User: The target is a bacterial DUF1905 domain-containing protein.

Target sequence: MFEADLVRWPGESAWVFAPVPAEHAPERAGAFGRVPVTATVDGTRWATSVWRDKEAGWLLAVPKRIRAGKDHGDVVRVEVEVDPSRLGT

Starting nanobody, numbered sequentially: QVQLVESGGGLVQPGRSLRLSCAASGYSVSNFAMAWYRQAPGKQRELVASILDEELIYYADSVKGRFTISRDNGKNTVYLQMNSLKPEDTAVYYCNVMFQGYWGQGTQVTVSS

Structure prediction before any mutation:
């Protein structure tokens, strides 16, 4: 478990991400920087992926339905578990 | 290196539809976070729609309800269905693999009466 400051990406549009520290990130990136995971944010669990960005490191996209009104600059509590059943898909 | 090929652009009248395609060479599109961007002359490139997976889809406000992004793994292609086109939609449209920095060459869409 870790805390992350939500970041809106890119700029004024699109996705809100939780940066994933290296110690909580997958050891290896999948093809093209995607690793399937089960994520938990503020107690809500769902299947998704983390994405490795060249500059920002590992990112977890946090859908609006999950972040419950939180946005850029707000703090969430995060868990990430690699989903072995979806690796290589 | 991933190569992306856009197609489906053209010249159409306002109110008409076009479907853009983005085919990835040698790699499954289901492994990518994919986006469509557009750039009109003299403007910055802007995000139009993106798909991280079937549940994580975004549209810019200017295209919501008119444009639909989709993915067909059987054809290894990402689509942008553009309905009710307006002159303001005139731009070069690019597909992009998010986070990895791969871009297509672009396809021109011109909406003119």
């Amino acid at each position: 478990m870790f805390e992350a400051d939500l970041v809106r990406w890119p700029g004024e549009s699109a996705w809100v991400f939780a940066p994933v520290p290296a110690e909580h990130a997958p050891e290896r990136a999948g093809a093209f920087g995607r690793v399937p995971v089960t994520a938990t944010v503020d107690g809500t669990r769902w299947a998704t992926s983390v994405w490795r960005d060249k500059e920002a490191g590992w990112l977890l996209a946090v859908p609006k339905r999950i972040r419950a009104g939180k946005d850029h600059g707000d703090v969430v509590r995060v868990e990430v578990e690699v989903d072995p059943s979806r690796l290589g898909t | 290196q991933v190569q992306l090929v856009e197609s489906g652009g053209g010249l159409v009248q306002p109110g008409r539809s076009l479907r853009l395609s983005c085919a990835a060479s040698g790699y499954s599109v289901s492994n990518f976070a994919m986006a469509w961007y557009r750039q009109a002359p003299g403007k910055q490139r802007e995000l139009v729609a993106s798909i991280l997976d079937e549940e994580l889809i975004y549209y810019a406000d200017s295209v919501k309800g008119r444009f639909t992004i989709s993915r067909d793994n059987g054809k290894n292609t990402v689509y942008l269905q553009m309905n009710s086109l307006k002159p303001e939609d005139t731009a070069v449209y690019y597909c992009n693999v998010m986070f990895q920095g791969y871009w297509g060459q672009g396809t021109q869409v011109t909406v003119s009466s």

Reply: All structures and changes in binding discussed here are a model's predictions, not measurements.

User: What do L52F and Q100Y do to the starting nanobody?

Reply: The modelled interface deteriorates sharply. In the starting design, our reference, CDR2 residue L52 rests against target W15, F17 and W51, while Q100 in CDR3 hydrogen-bonds to the backbone of target F32 and R52. Two aromatic rings may crowd these sites, but the candidate has no reliable pose to confirm that.

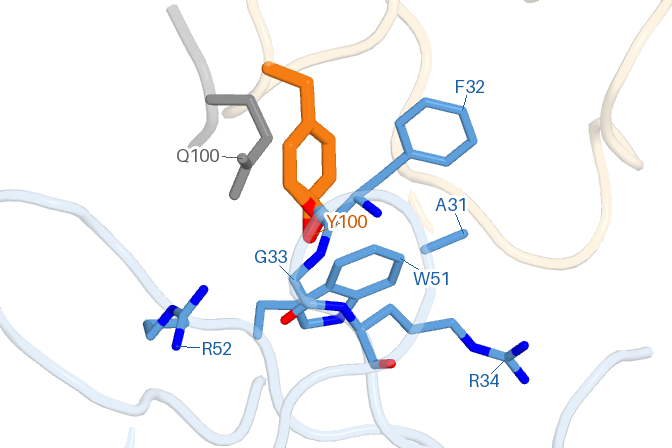
Q100Y near target F32, G33 and R52, with the old side chain gray, the new one orange and target residues blue. Each close-up shows one of several predicted models, with close polar atoms joined by dashes; the text follows the consensus of the predictions, so the two can differ.

User: What about L52V with L56I?

Reply: This candidate is expected to be a weaker binder. Both CDR2 leucines lie against target W15, and L56 also reaches target P63. The replacements stay hydrophobic but branch closer to the backbone, which might spoil the fit; their placement is uncertain.

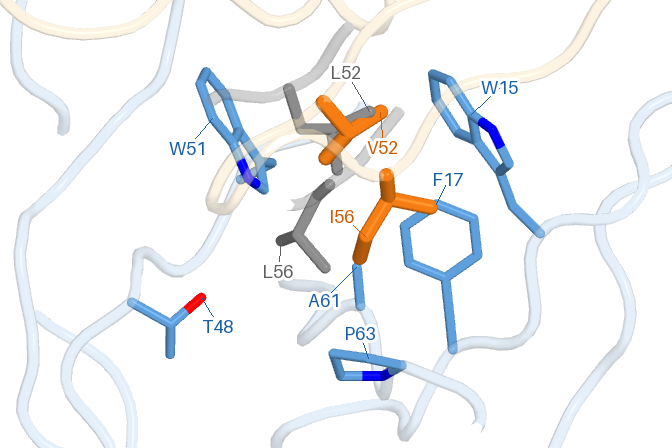
L56I and L52V beside target W15, F17, W51 and P63.

User: And L52Y, F99L and Q100D?

Reply: A much weaker binder is expected. In the reference, F99 of CDR3 sits among target F17, W51, D53 and L59. Leucine offers less surface there, and aspartate has no side-chain donor to replace the hydrogen bonds of Q100. With no dependable pose, these remain possible explanations.

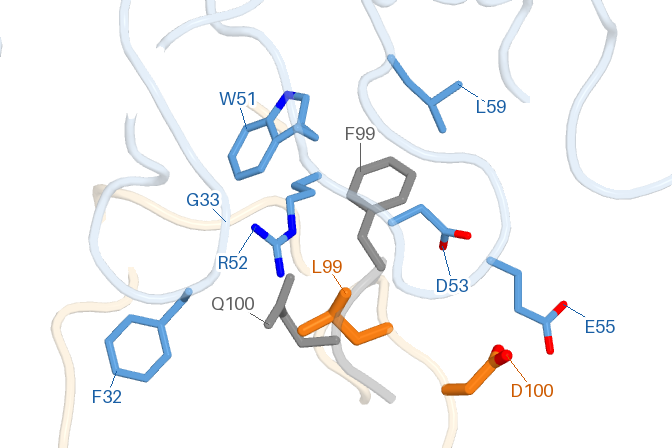
F99L and Q100D laid onto the earlier pose, near target F32, W51, R52 and L59.

User: How do N31I and S50G fare?

Reply: The modelled interface improves, and this candidate becomes the reference. In CDR1, I31 keeps the contact N31 has with target F32, offering the ring a more hydrophobic partner. G50 gives up the serine's hydrogen bond to target W15, but binder L56 gains a backbone hydrogen bond to that tryptophan and a contact with target A61. Either replacement could be responsible.

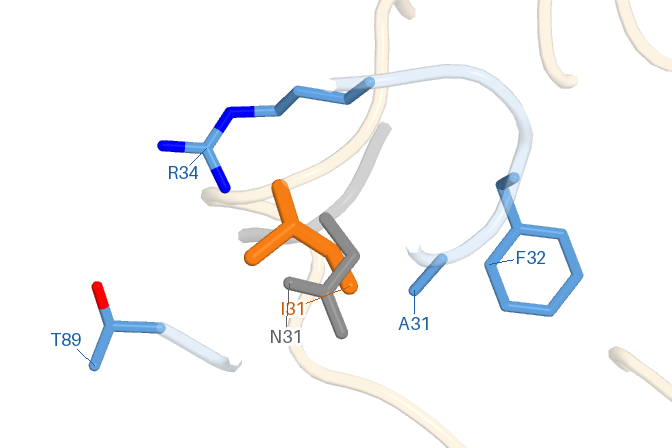
N31I near target A31, F32, R34 and T89.

User: What happens with Y27H, S30R and Y58F?

Reply: A stronger binder is expected, so all three enter the reference. H27 lets go of target F32, while R30 reaches the backbone of target G88 with a new hydrogen bond. Without its hydroxyl, F58 still covers target S13, A14 and W15. Binder F32 also shifts from target F32 to target R34, W51 and T89, so the gain has several possible sources.

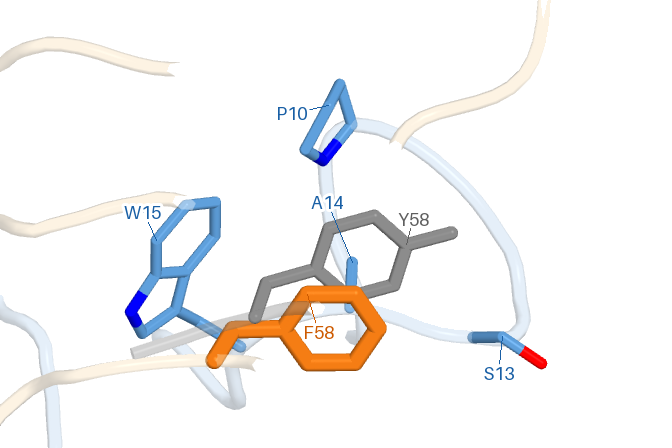
Y58F beside target S13, A14 and W15.

User: What about V29A, V97T and F99L?

Reply: The modelled interface deteriorates badly, leaving no trustworthy pose. The two valines only graze target F32, whereas binder F99 nestles against target W9, F17, W51 and D53. Losing that ring is the likeliest cause, though the valines may help support the loops.

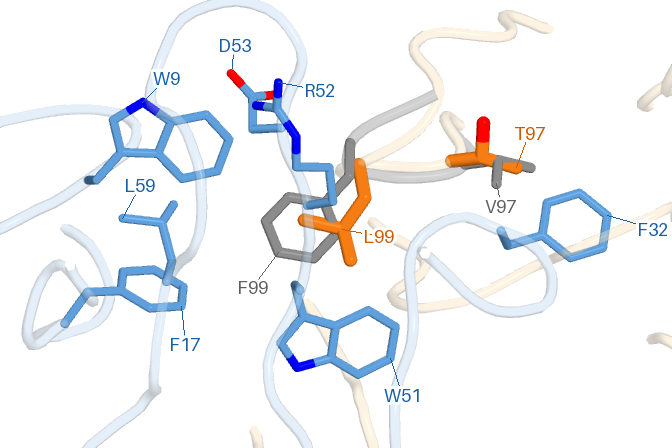
F99L and V97T laid onto the earlier pose, near target W9, F17, F32 and W51.

User: And R30S, F58Y and Q100R?

Reply: This candidate is expected to be a weaker binder. S30 drops the bond to target G88, and R100 still touches target F32 but no longer bonds to its backbone. Y58 adds hydrogen bonds to target S13, apparently without compensating.

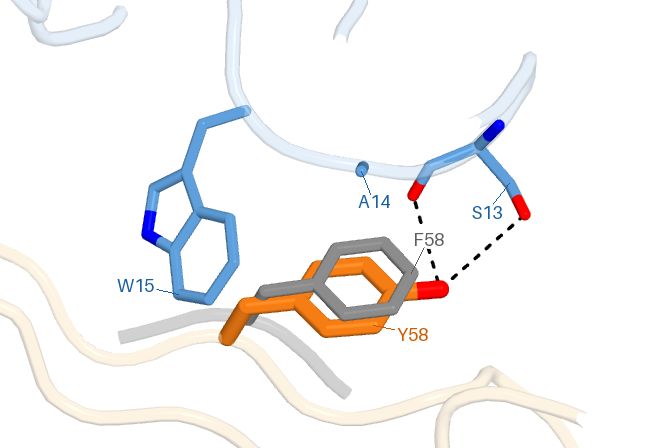
F58Y beside target S13, A14 and W15.

User: What if R30S comes with F32Y and Q100S?

Reply: The modelled interface is about as good as before, and the reference stays. Neither serine holds a steady contact, and binder Y32 lies against target F32 instead of target R34, W51 and T89. The contacts do not explain the even result, but the hydrogen bonds from R30 and Q100 look dispensable in this combination.

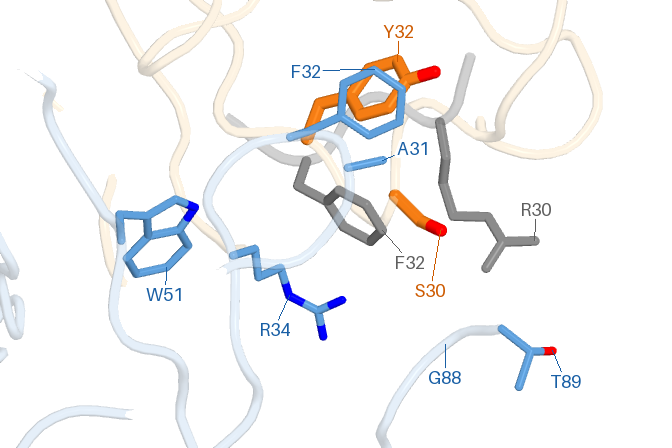
F32Y and R30S near target F32, R34, W51 and G88.

User: How about F32D, G50R and L56V?

Reply: The candidate is expected to be a far weaker binder, and its pose is unresolved. Aspartate removes the ring resting on target R34, W51 and T89. Arginine puts a long, charged chain beside target W15, and valine shortens the reach toward target A61 and P63. Any of these could hurt.

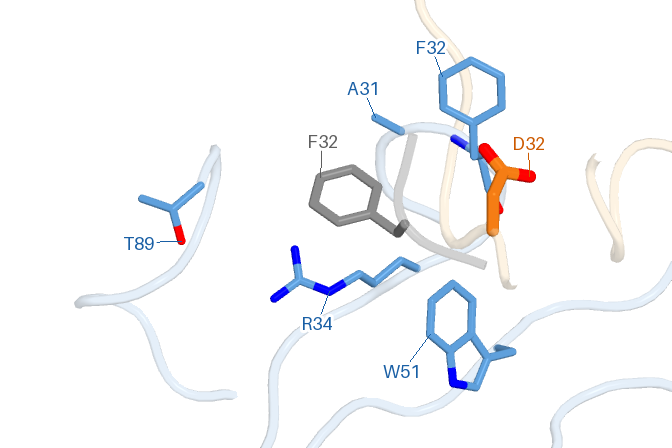
F32D laid onto the earlier pose, near target R34, W51 and T89.

User: What do S28R, R30N and Q100K do?

Reply: The modelled interface deteriorates greatly. R28, like the serine, finds no steady partner, while N30 and K100 lose the hydrogen bonds to target G88 and F32. Since the earlier pair of serines gives up those bonds harmlessly, it may matter more that binder L56 also loses its hold on target W15.

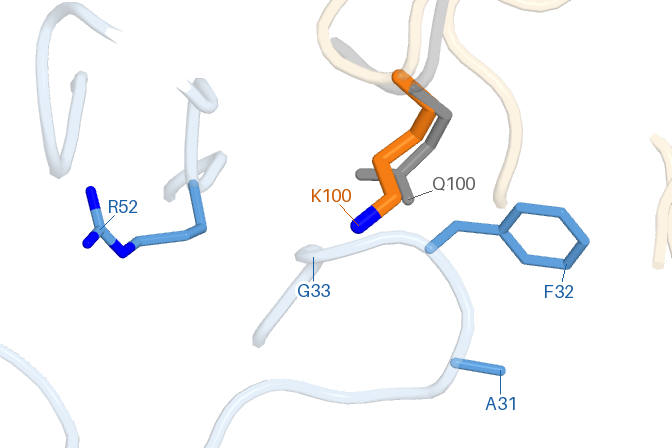
Q100K near target F32, G33 and R52.

User: And L52H, F58Y and F99P?

Reply: Expect a much weaker binder, with no clear pose. Histidine brings polarity to the leucine's place against target W15 and F17. Proline removes the aromatic ring from the target's W9, F17 and W51 cluster and constrains CDR3. Both seem more disruptive than the hydroxyl added near target S13.

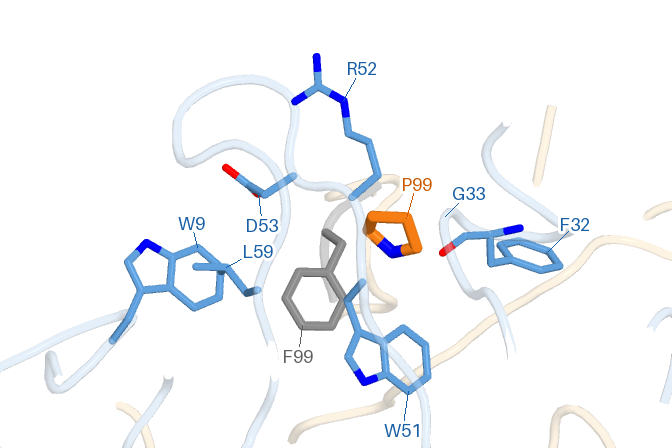
F99P laid onto the earlier pose, near target W9, W51 and L59.

User: What about D53Q and E55D in CDR2?

Reply: The modelled interface is essentially no better or worse, so neither is kept. Binder position 53 only brushes the target with either side chain. The shorter D55 loses the glutamate's salt bridge to target R65, which suggests that this bridge is not essential.

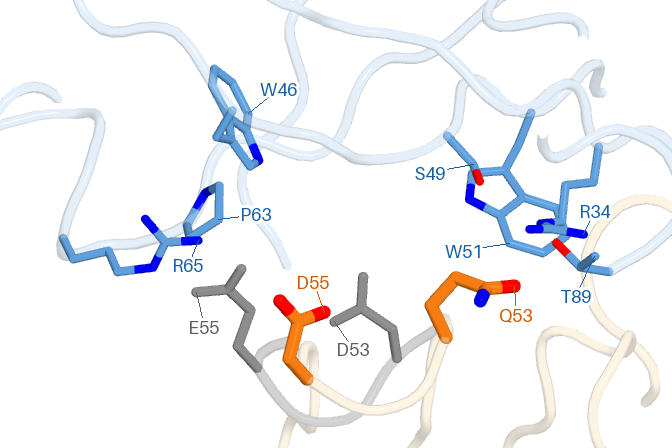
E55D and D53Q near target S49, P63 and R65.

User: How do G50Y, E55Q and I57W fare?

Reply: The modelled interface deteriorates severely. Y50 gains contact with target W15, but Q55 forfeits the salt bridge to target R65 and W57 finds no lasting partner. Binder L52 loses target F17, and L56 loses target A61 and its bond to W15. The added bulk may be pushing CDR2 out of place.

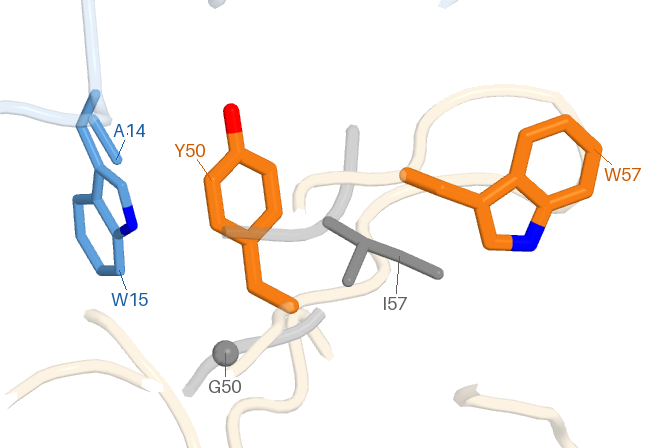
G50Y and I57W near target A14 and W15.

User: And E55Y, L56F and F99S?

Reply: A far weaker binder is expected. Tyrosine removes the charge facing target R65, phenylalanine enlarges the side chain by target W15 and P63, and serine strips the ring from the target's aromatic cluster. No reliable pose emerges, so their effects cannot be separated.

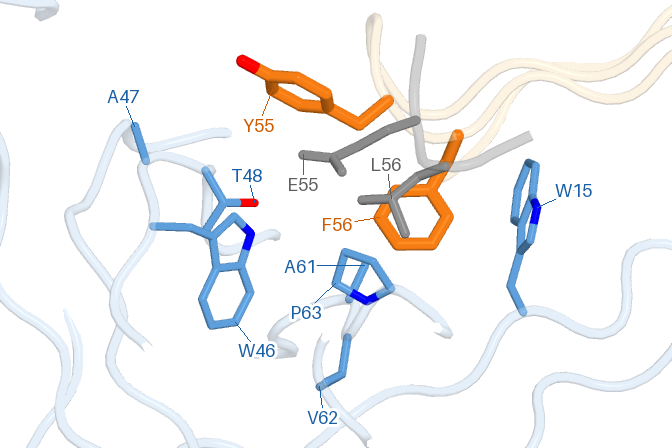
L56F and E55Y near target W15, A61, V62 and P63.

User: What happens with R30H, G50P and L56F?

Reply: The modelled interface improves, making this the new reference. H30 trades the hydrogen bond to target G88 for packing against both G88 and F32. P50 settles onto target W15, which glycine hardly reaches. F56 loses the backbone bond to W15 but spreads over target W15, A61, V62 and P63. Binder F32 also returns to target F32. Broader nonpolar contact plausibly explains the combined gain.

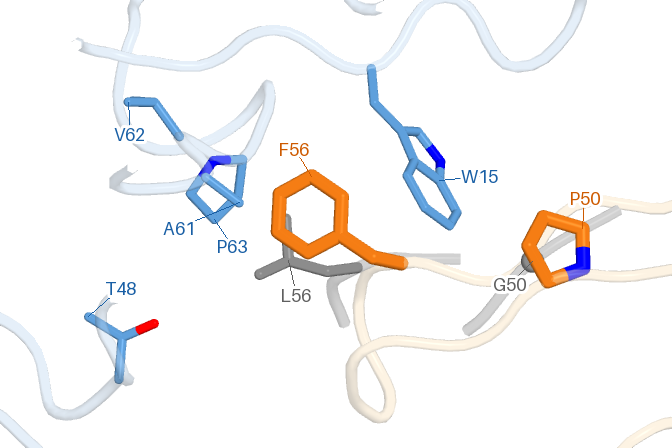
L56F and G50P beside target W15, A61, V62 and P63.

User: What about H30S, L52F and F99G?

Reply: This candidate is expected to be a much weaker binder and has no convincing pose. Serine removes the ring against target F32 and G88, and phenylalanine may overfill the space by target W15 and F17. Glycine leaves no side chain to meet target W9, F17, W51 and L59.

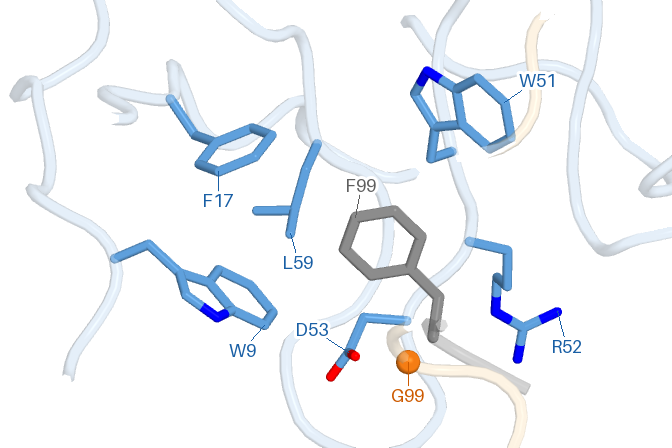
F99G near target W9, F17, W51 and L59.

User: And V29F, Q100S and Y102W?

Reply: The modelled interface deteriorates steeply. S100 gives up the glutamine's contacts with target F32, G33 and R52, while neither new ring gains a firm contact. Binder F58 and V97 also slip off target W15 and F32, respectively. Because Q100S appears earlier in a neutral candidate, the bulky additions may share the blame.

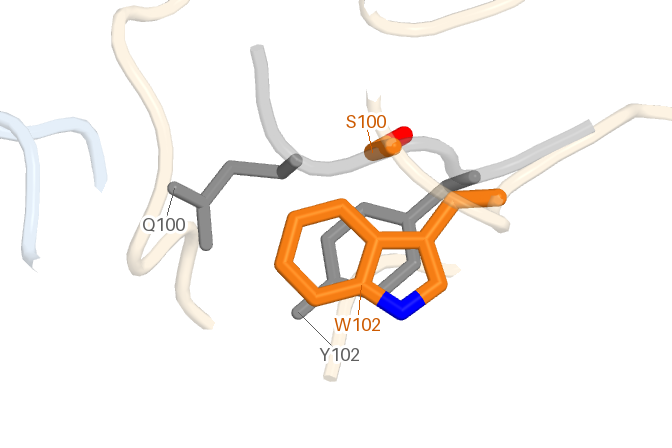
Q100S and Y102W, with the old binder laid onto the new pose and no target residue close enough to draw.

User: What do F32I, P50Y and G101W do?

Reply: A much weaker binder is expected, in a different pose. I32 meets target W51 instead of target F32. Y50 touches target W15 and hydrogen-bonds to the backbone of target K64, while W101 reaches target W9. These contacts may come at the cost of the previous fit.

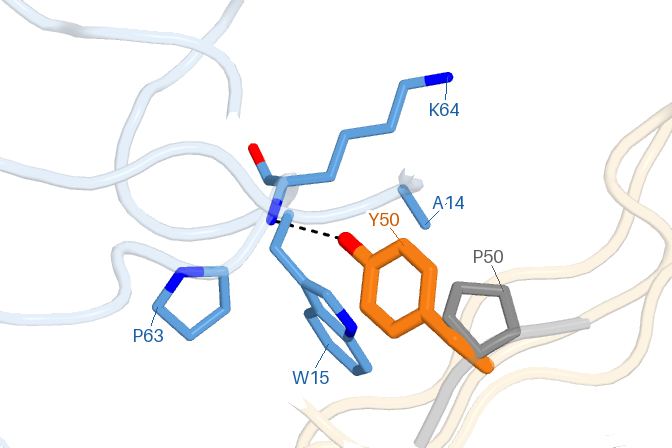
P50Y near target W15, P63 and K64, with the old binder laid onto the new pose.

User: How about A33G and F56L?

Reply: The modelled interface deteriorates substantially. Binder G33 lacks the methyl group that rests on target W51. L56 regains the backbone bond to target W15 but loses target V62. Both replacements shrink nonpolar side chains, so reduced packing is a reasonable inference, though neither is tested alone.

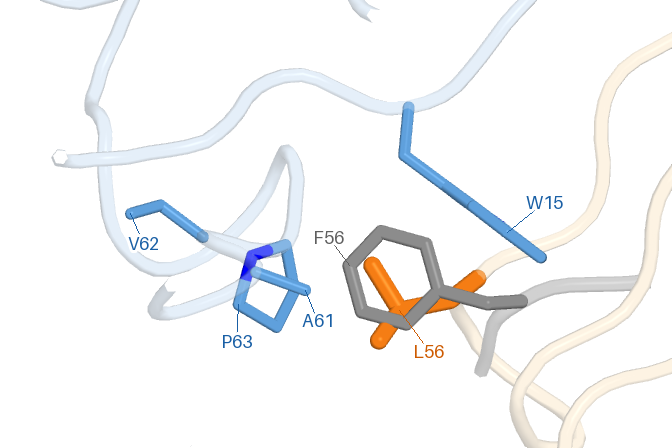
F56L beside target W15, A61, V62 and P63.

User: Which design comes out best, and what does this target want?

Reply: The best is the reference formed by R30H, G50P and L56F. It differs from the start by Y27H, S30H, N31I, S50P, L56F and Y58F, and is expected to be a much stronger binder, with a confidently modelled interface.

Its sequence: QVQLVESGGGLVQPGRSLRLSCAASGHSVHIFAMAWYRQAPGKQRELVAPILDEEFIFYADSVKGRFTISRDNGKNTVYLQMNSLKPEDTAVYYCNVMFQGYWGQGTQVTVSS

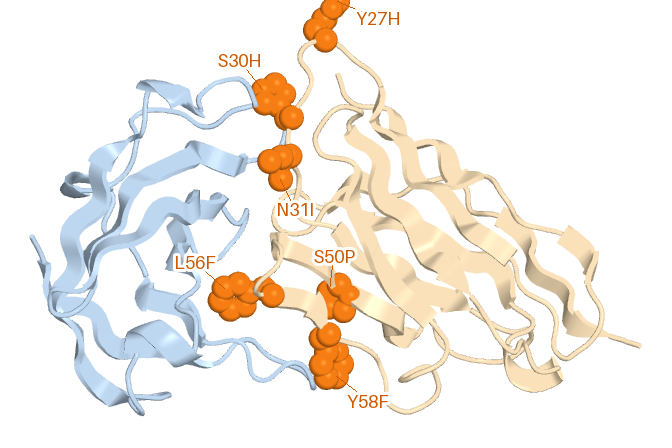
The final complex, with the target pale blue, the binder pale orange and side chains that differ from the start as orange spheres.

The predictions favor close nonpolar packing on the target's aromatic residues. Binder F99 fills the site lined by target W9, F17, W51 and L59, and L52 fits against target W15 and F17. Every candidate replacing either one loses a reliable pose, although always alongside other replacements.

Around target W15, they favor a compact residue such as proline at binder position 50 and phenylalanines at 56 and 58, with A33 against target W51. Target F32 is surrounded by binder V2, A24, H30, F32, V97 and Q100, while nearby I31 meets target R34 and T89. Binder E55 pairs with target R65 and Q100 bonds to the target backbone, but these polar contacts appear more negotiable.

The predictions argue against tyrosine or arginine at binder position 50, losing the aromatic ring at 32 or 99, and resizing L52. They also discourage adding bulky rings at peripheral positions 29, 57, 101 and 102, each seen only in a combination with a much poorer modelled interface.